# A nanobody against an XRE family transcriptional regulator

The nanobody covers a compact surface of its target, an XRE family transcriptional regulator: parts of two helices and the short loop between them. Aspartates and arginines lie close together here, beside a phenylalanine and a methionine.

Target sequence: MTEQMIVDVAKMFKKRVKDGLFDRDMTQRDLANAVGVTEAVLSLAINTYAINKQSREVRAKVRQLLDIQDI

Starting nanobody: AVQLQASGGGFVQPGGSLRLSCAASGFTDSIRTIGWFRQAPGKEREFVSYIRLKFGSTYYEDSVKGRFTISRDNSKNTVYLQMNSLRAEDTATYYCAASERRRDSDTEEEYQYWGQGTQVTVSS

Structure prediction before any mutation:
Amino acid sequence: MTEQMIVDVAKMFKKRVKDGLFDRDMTQRDLANAVGVTEAVLSLAINTYAINKQSREVRAKVRQLLDIQDI
Amino acid sequence: AVQLQASGGGFVQPGGSLRLSCAASGFTDSIRTIGWFRQAPGKEREFVSYIRLKFGSTYYEDSVKGRFTISRDNSKNTVYLQMNSLRAEDTATYYCAASERRRDSDTEEEYQYWGQGTQVTVSS
């Protein structure tokens, strides 16, 4: 996967999270609490799209909570 | 107008449990969040917990986390606060409040509608 493809996927995911929170009347703090992590850990997974194991696990939980299954 | 009715307060021994109820009525379509606050005599009113009505996500003040659980019924017109492992410092008048805002709702200023309080007394 090229660096450009990673940037594009990260932007799409971040937008889907933002839209999913808005549609559910949630804040980022609400999401962090629901996943069971700090806002800093959540931001690393979503806003920077970090590839480490913890960030991948966080994104998996976020996908389940916000019903983000197609990307 | 939105009307809120808090109930379920009472006298309980330390370590005991109570369940408070907050019934919402009137024009509730714009309400996004129901929260609980409490005020002990001579103290400022402090945040306890809130629930987002649409998705059911919750948030707790640190001193009650793990002991209190906020929830809602299927109609979303009634919100509950299950209070377990009660302590003397939980003694207070408990108020439920409603917010139309989509923001972190852990301050009084975020809430537009307030119910009458219900008394919780935890004593030996």

Every structure and outcome below is computed, and none rests on a binding measurement. Numbering runs sequentially along each chain and follows no antibody scheme. Each round makes substitutions in the best design so far, and they carry forward only where stated.

## CDR2 and CDR3 around the target loop

Round 1 changes phenylalanine 55 to valine and arginine 103 to glycine. Phe55 rests against target Arg24 and Met26, while Arg103 only grazes target Thr27. Relative to the starting design, the pair is likely detrimental to binding. No reliable bound structure emerges, so contacts cannot explain the result or assign it to either substitution.

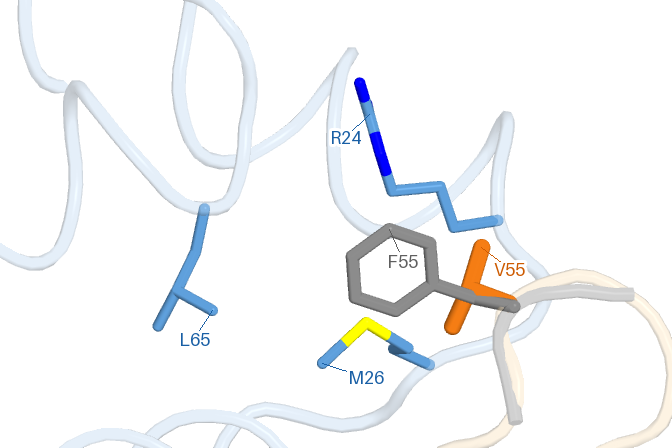
Phenylalanine 55 to valine, overlaid on the earlier pose, with the old side chain gray, the new one orange, and target Arg24, Met26 and Leu65 blue. In every panel, a dashed line is a polar contact in that particular model; the text follows the consensus of the predictions, so the two can differ.

Round 2 changes arginine 52 to methionine and arginine 103 to lysine. Arg52 hydrogen-bonds to the backbone of target Asp25 and forms a salt bridge with target Asp30; Arg103 brushes target Thr27. Should the binder carry both, its predicted affinity falls sharply. The variant cannot be placed with confidence. Losing the positive charge beside Asp30 is a plausible cause.

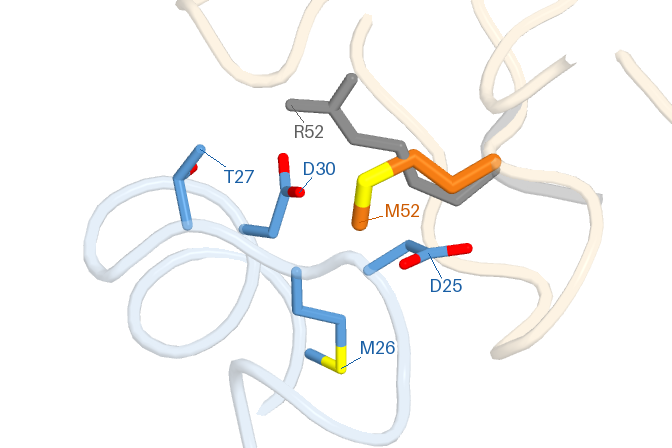
Arginine 52 to methionine, overlaid on the earlier pose, with target Asp25, Met26, Thr27 and Asp30.

Round 3 changes arginine 52 to lysine and aspartate 104 to asparagine. Arg52 links target Asp25 and Asp30, while Asp104 hydrogen-bonds to target Thr27 and pairs with target Arg29. This variant's engagement with the target likely intensifies, and it becomes the best design so far. Lys52 keeps the salt bridge but loses the backbone bond, Asn104 keeps the Thr27 bond but loses its salt bridge, and binder Ser57 gains contact with Asp30. A neutral amide may suit this aspartate-rich surface better, though neither substitution is tested alone.

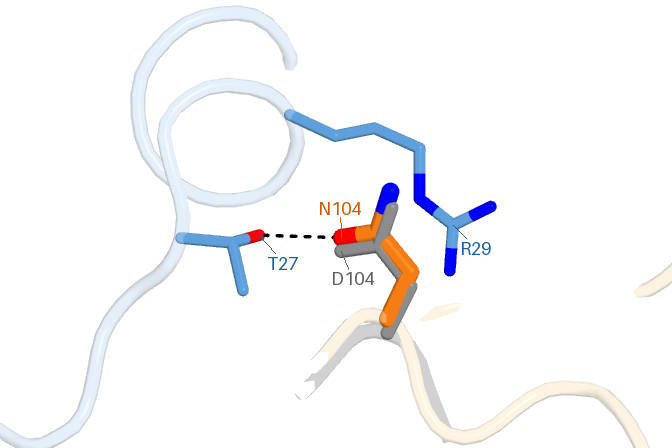
Aspartate 104 to asparagine, with target Thr27 and Arg29.

Round 4 changes lysine 52 to arginine and arginine 103 to glycine. Lys52 pairs with target Asp30, and Arg103 hardly reaches target Thr27. As a result of these substitutions, predicted affinity increases, and both carry forward alongside Asn104. Arg52 regains the bond to the target Asp25 backbone, while Gly103 stays marginal. Binder Thr58 gains a backbone hydrogen bond to target Asn33, and binder Tyr50 replaces Ser57 against Asp30. Arginine's ability to serve two partners may help, as may glycine's flexibility.

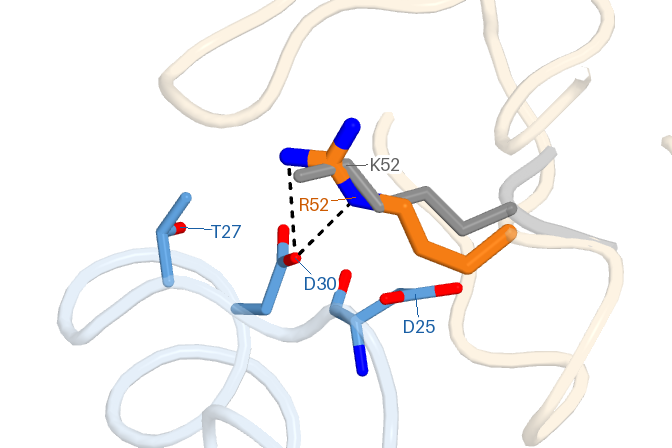
Lysine 52 to arginine, with target Asp25, Thr27 and Asp30.

## The charges at target Asp25, Arg29 and Asp30

Round 5 changes tyrosine 50 to glutamine and arginine 52 to asparagine. Tyr50 hydrogen-bonds to target Asp30, which is also Arg52's salt-bridge partner. If we introduce both, we expect much looser binding. The prediction yields no dependable complex. The new amides are polar but uncharged, and probably too short to reach the same partners.

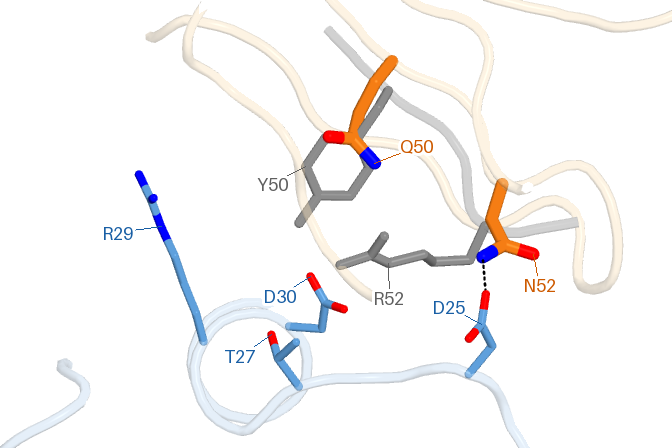
Arginine 52 to asparagine and tyrosine 50 to glutamine, with target Asp25, Thr27, Arg29 and Asp30.

Round 6 changes arginine 52 to tryptophan and phenylalanine 55 to isoleucine. Arg52 holds target Asp25 and Asp30, and Phe55 now lies against target Arg24, Met26 and Leu65. The pair is predicted to strongly disfavor complex formation. Its placement is uncertain, but a bulky neutral indole seems a poor substitute for a cation between aspartates.

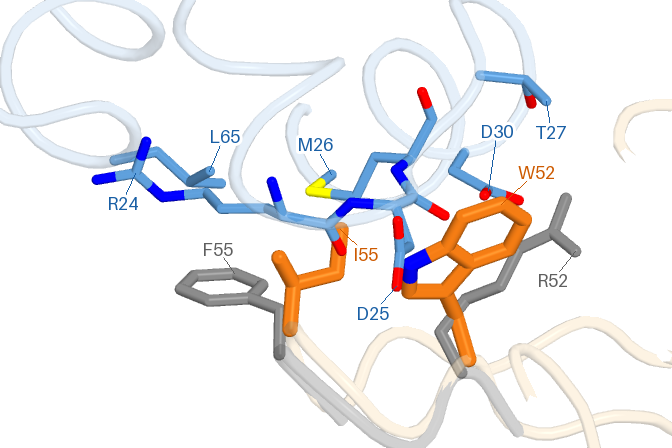
Arginine 52 to tryptophan and phenylalanine 55 to isoleucine, overlaid on the earlier pose, with target Arg24, Asp25, Met26, Thr27, Asp30 and Leu65.

Round 7 changes asparagine 104 to aspartate and threonine 107 to leucine. Asn104 bonds to target Thr27 and touches target Arg29; Thr107 has no consistent contact. Relative to the best design so far, this is likely very detrimental to binding. No trustworthy structure shows why. Asp104 does form a salt bridge in the starting design, so the cost may come from its new setting beside binder Gly103, or from leucine reshaping CDR3.

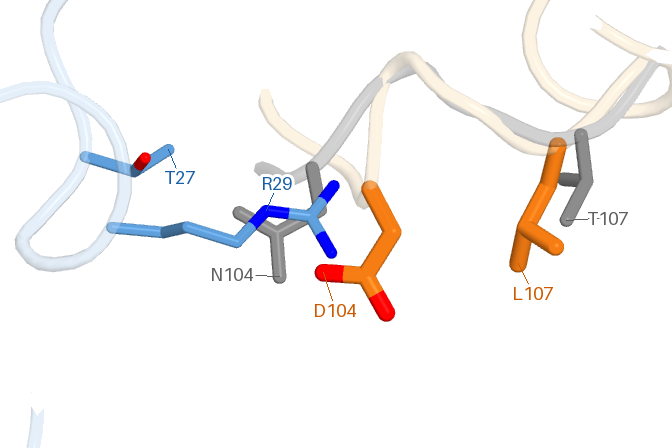
Asparagine 104 to aspartate and threonine 107 to leucine, overlaid on the earlier pose, with target Thr27 and Arg29.

Round 8 changes arginine 32 to asparagine and arginine 102 to tyrosine. Both arginines form salt bridges with target Asp25, and Arg102 also lies against target Phe22 and bonds to its backbone. Should the binder carry this pair, its expected affinity drops steeply. The model finds no clear docking position, possibly because Asp25 loses both charge partners at once.

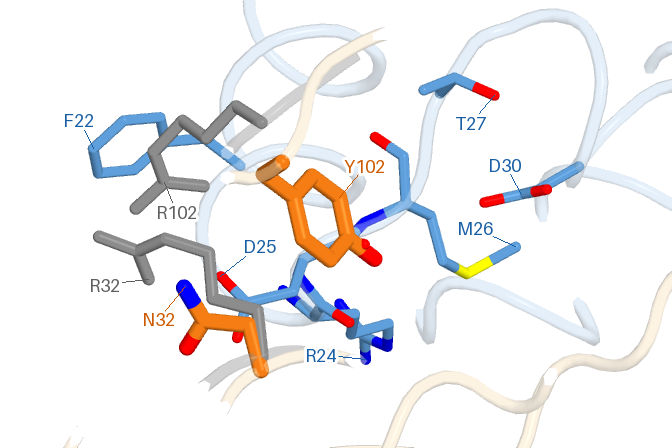
Arginine 102 to tyrosine and arginine 32 to asparagine, overlaid on the earlier pose, with target residues including Phe22 and Asp25.

Round 9 changes arginine 52 to tyrosine and tyrosine 59 to glutamine. Arg52 spans target Asp25 and Asp30, while Tyr59 leans on target Arg29. The variant's engagement likely fades markedly. Its contacts are unresolved, but tyrosine cannot supply the salt bridge, and glutamine may cover Arg29 less well than a ring.

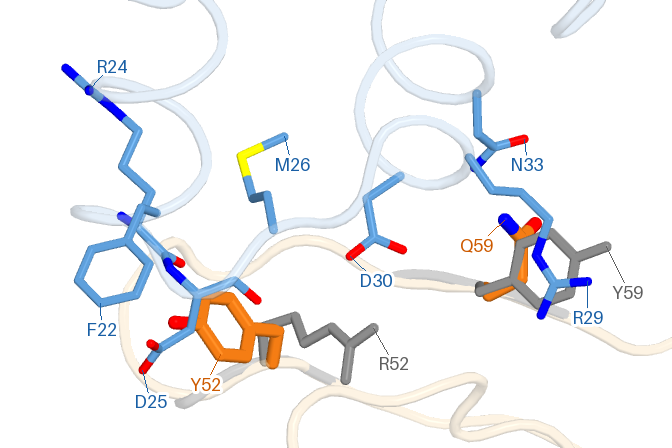
Arginine 52 to tyrosine and tyrosine 59 to glutamine, overlaid on the earlier pose, with target residues including Asp25, Arg29, Asp30 and Asn33.

Round 10 changes arginine 52 to histidine and phenylalanine 55 to tyrosine. Arg52 engages target Asp25 and Asp30; Phe55 covers target Arg24, Met26 and Leu65. As a result of the pair, computed affinity decreases greatly. No settled complex appears. Histidine is shorter than arginine and mostly neutral, and the added hydroxyl may sit poorly on a largely nonpolar patch.

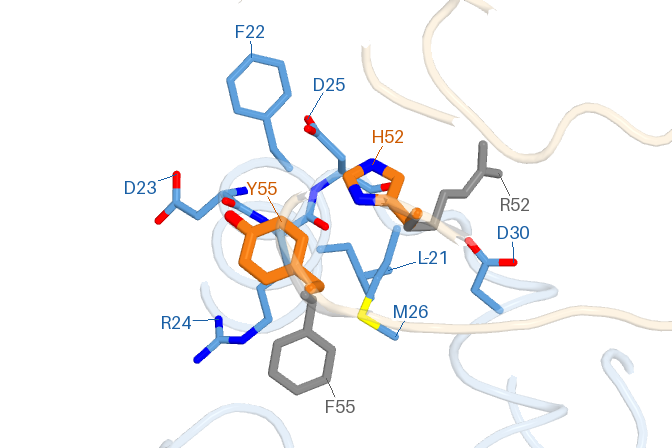
Phenylalanine 55 to tyrosine and arginine 52 to histidine, overlaid on the earlier pose, with target residues including Arg24, Asp25, Met26 and Asp30.

Round 11 changes arginine 52 to histidine and arginine 102 to methionine. Both arginines contact target Asp25, with Arg52 also reaching target Asp30 and Arg102 target Phe22. If we introduce these, the prediction is far looser binding. The bound arrangement is unclear, though removing positive charges from an acidic surface offers a likely explanation.

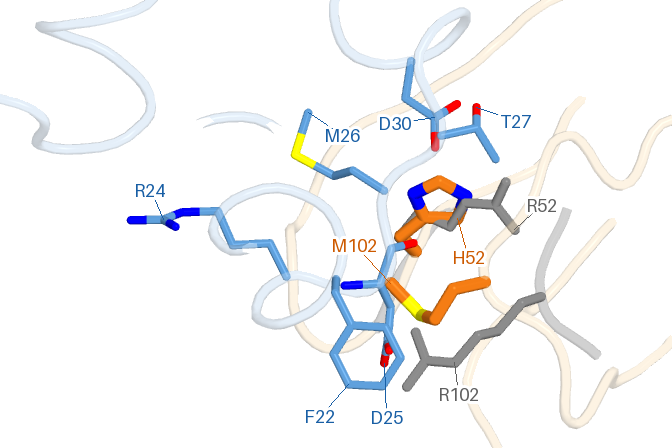
Arginine 102 to methionine and arginine 52 to histidine, overlaid on the earlier pose, with target residues including Phe22, Asp25 and Asp30.

Round 12 changes arginine 52 to histidine and aspartate 106 to glutamate. The old residues form salt bridges with target Asp30 and Arg29, respectively. The combination likely disfavors complex formation to a large degree. No reliable contacts can be read. Histidine 52 is common to three large losses, which casts suspicion on it without clearing the glutamate.

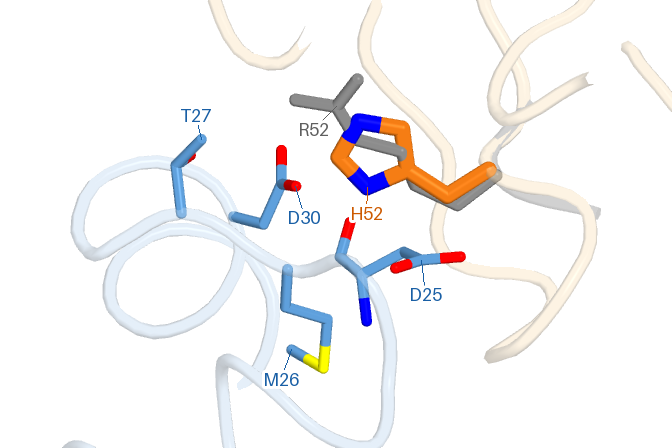
Arginine 52 to histidine, overlaid on the earlier pose, with target Asp25, Met26, Thr27 and Asp30.

## Target Met26 and the surrounding surface

Round 13 changes phenylalanine 55 to valine and serine 57 to alanine. Both old residues touch target Met26, and Phe55 also meets target Arg24 and Leu65. Relative to the best design so far, the pair is likely beneficial for binding, and both carry forward. Val55 retains Arg24 and Met26 but not Leu65, Ala57 stays on Met26, and binder Lys54 loses its packing against target Asp23 and Asp25. Small nonpolar side chains may fit well around the methionine. Valine also appears in the unfavorable round 1, so either its effect depends on context or alanine supplies the gain.

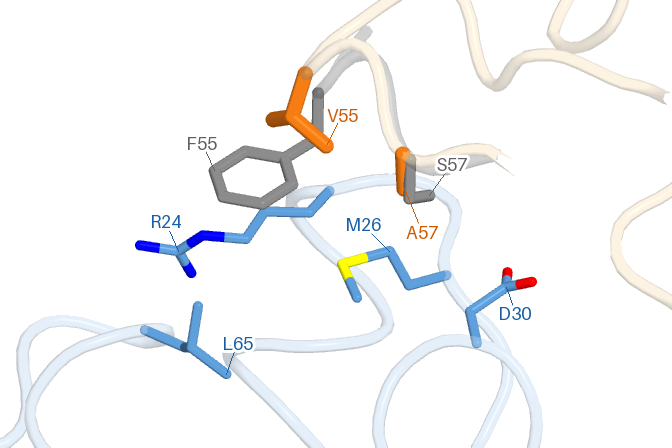
Phenylalanine 55 to valine and serine 57 to alanine, with target Arg24, Met26, Asp30 and Leu65.

Round 14 changes arginine 32 to leucine and threonine 58 to alanine. Arg32 pairs with target Asp25, and Thr58 makes a backbone hydrogen bond to target Asn33. Should the binder carry both, its modelled affinity falls a long way. The nanobody docks differently, with Leu32 against target Phe22 and Ala58 just grazing Asp25. Since alanine can still make backbone bonds, the lost salt bridge is the more obvious candidate for the shift.

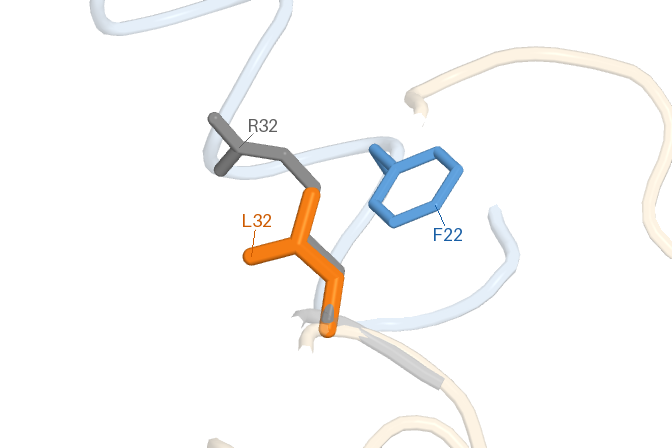
Arginine 32 to leucine, with the old binder overlaid on the new pose beside target Phe22.

Round 15 changes arginine 102 to glutamate and asparagine 104 to serine. Arg102 contacts target Phe22 and Asp25, and Asn104 contacts target Thr27 and Arg29. This variant's engagement likely weakens severely. It has no well-defined position on the target. Glutamate would probably repel Asp25, and serine may fall short of Thr27.

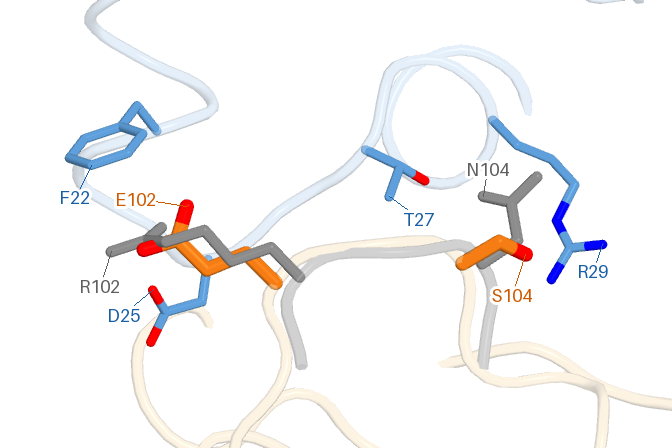
Arginine 102 to glutamate and asparagine 104 to serine, overlaid on the earlier pose, with target Phe22, Asp25, Thr27 and Arg29.

Round 16 changes tyrosine 50 to threonine and aspartate 106 to serine. Tyr50 hydrogen-bonds to target Arg29 and Asp30, and Asp106 pairs with the same arginine. As a result of the substitutions, predicted affinity decreases substantially. The complex cannot be modelled with confidence. Both new side chains offer hydroxyls, but these presumably cannot replace tyrosine's reach or aspartate's charge.

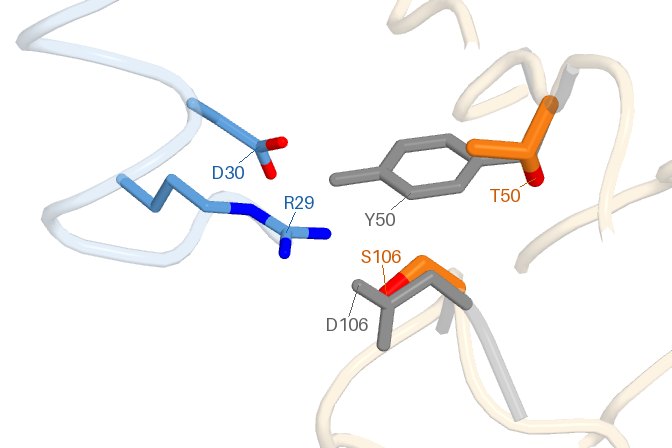
Tyrosine 50 to threonine and aspartate 106 to serine, overlaid on the earlier pose, with target Arg29 and Asp30.

Round 17 changes arginine 32 to lysine and tyrosine 50 to asparagine. Arg32 forms a salt bridge with target Asp25, while Tyr50 bonds to target Arg29 and Asp30. If we introduce the pair, we expect much weaker binding. No convincing structure results. Lysine preserves the charge, so the loss may reflect asparagine's short reach, a need for arginine's shape, or both.

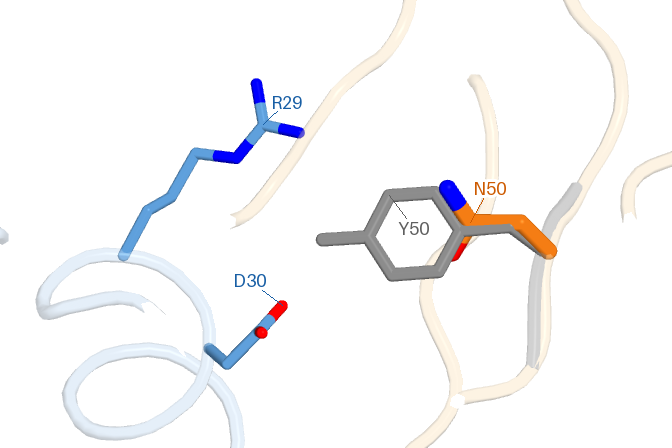
Tyrosine 50 to asparagine, overlaid on the earlier pose, with target Arg29 and Asp30.

Round 18 changes valine 55 to glutamine and aspartate 106 to glutamate. Val55 sits against target Arg24 and Met26, and Asp106 pairs with target Arg29. The substitutions are predicted to heavily disfavor complex formation, although both new residues keep those partners. Binder Thr58 loses its bond to target Asn33, and binder Asn104 its packing against target Thr27. Meanwhile, binder Arg52 and Ala57 gain packing against target Asp30, as does binder Lys54 against target Asp25. The longer side chains may nudge the interface out of position, but the contacts do not explain so large a loss.

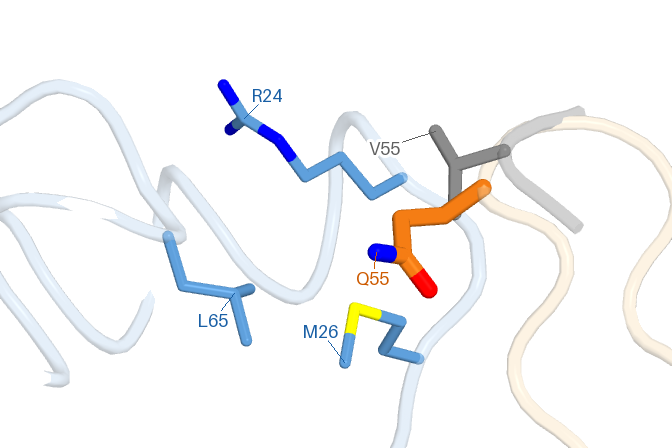
Valine 55 to glutamine, with target Arg24, Met26 and Leu65.

Round 19 changes arginine 52 to alanine and threonine 58 to valine. Arg52 joins target Asp25 and Asp30, and Thr58 has its backbone bond to target Asn33. Relative to the best design so far, this is likely highly detrimental to binding. The model cannot settle on a complex, plausibly because alanine offers neither arginine's charge nor its side-chain hydrogen bonds.

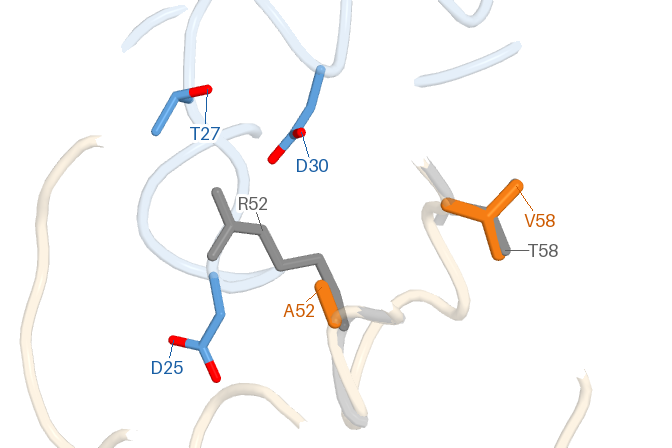
Arginine 52 to alanine and threonine 58 to valine, overlaid on the earlier pose, with target Asp25, Thr27 and Asp30.

## The whole interface

The best design overall comes from round 13 and differs from the start by Val55, Ala57, Gly103 and Asn104. Its predicted binding is far better than that of the starting design, and its interface is modelled with confidence.

Its sequence: AVQLQASGGGFVQPGGSLRLSCAASGFTDSIRTIGWFRQAPGKEREFVSYIRLKVGATYYEDSVKGRFTISRDNSKNTVYLQMNSLRAEDTATYYCAASERRGNSDTEEEYQYWGQGTQVTVSS

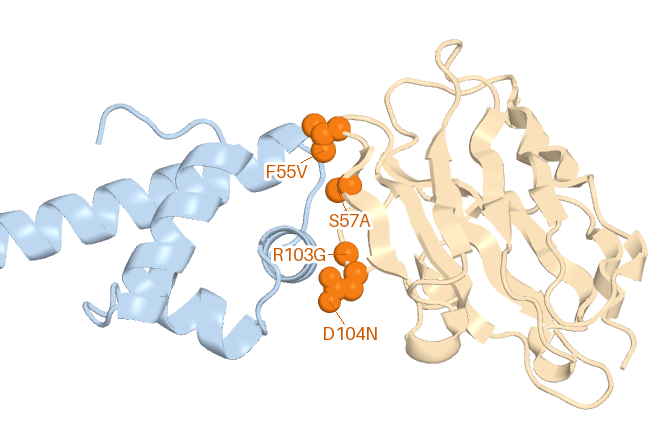
The whole final complex, with the target pale blue, the binder pale orange and the side chains that differ from the start as orange spheres.

The predictions favor a binder that meets the target's aspartates with long, positively charged side chains: Arg32 and Arg102 at target Asp25, and Arg52 between that residue's backbone and target Asp30. Binder Lys54 adds another salt bridge to Asp25. At position 52, lysine is the only alternative found in an improved design, and every variant with an uncharged residue or histidine there fares far worse.

Around target Arg29, the favored binder has Tyr50 for long-reaching hydrogen bonds, Tyr59 for aromatic packing and the short acid Asp106 for charge, with neutral Asn104 bonding to target Thr27. Over target Met26, it has small nonpolar residues at 55 and 57. Position 103 makes little contact and can be glycine in this setting.

The predictions argue against removing or reversing the positive charges that face the aspartates, shortening Tyr50, or lengthening positions 55 and 106 together with polar side chains. Because every round changes two residues, these preferences are firmer for the combinations than for any single substitution.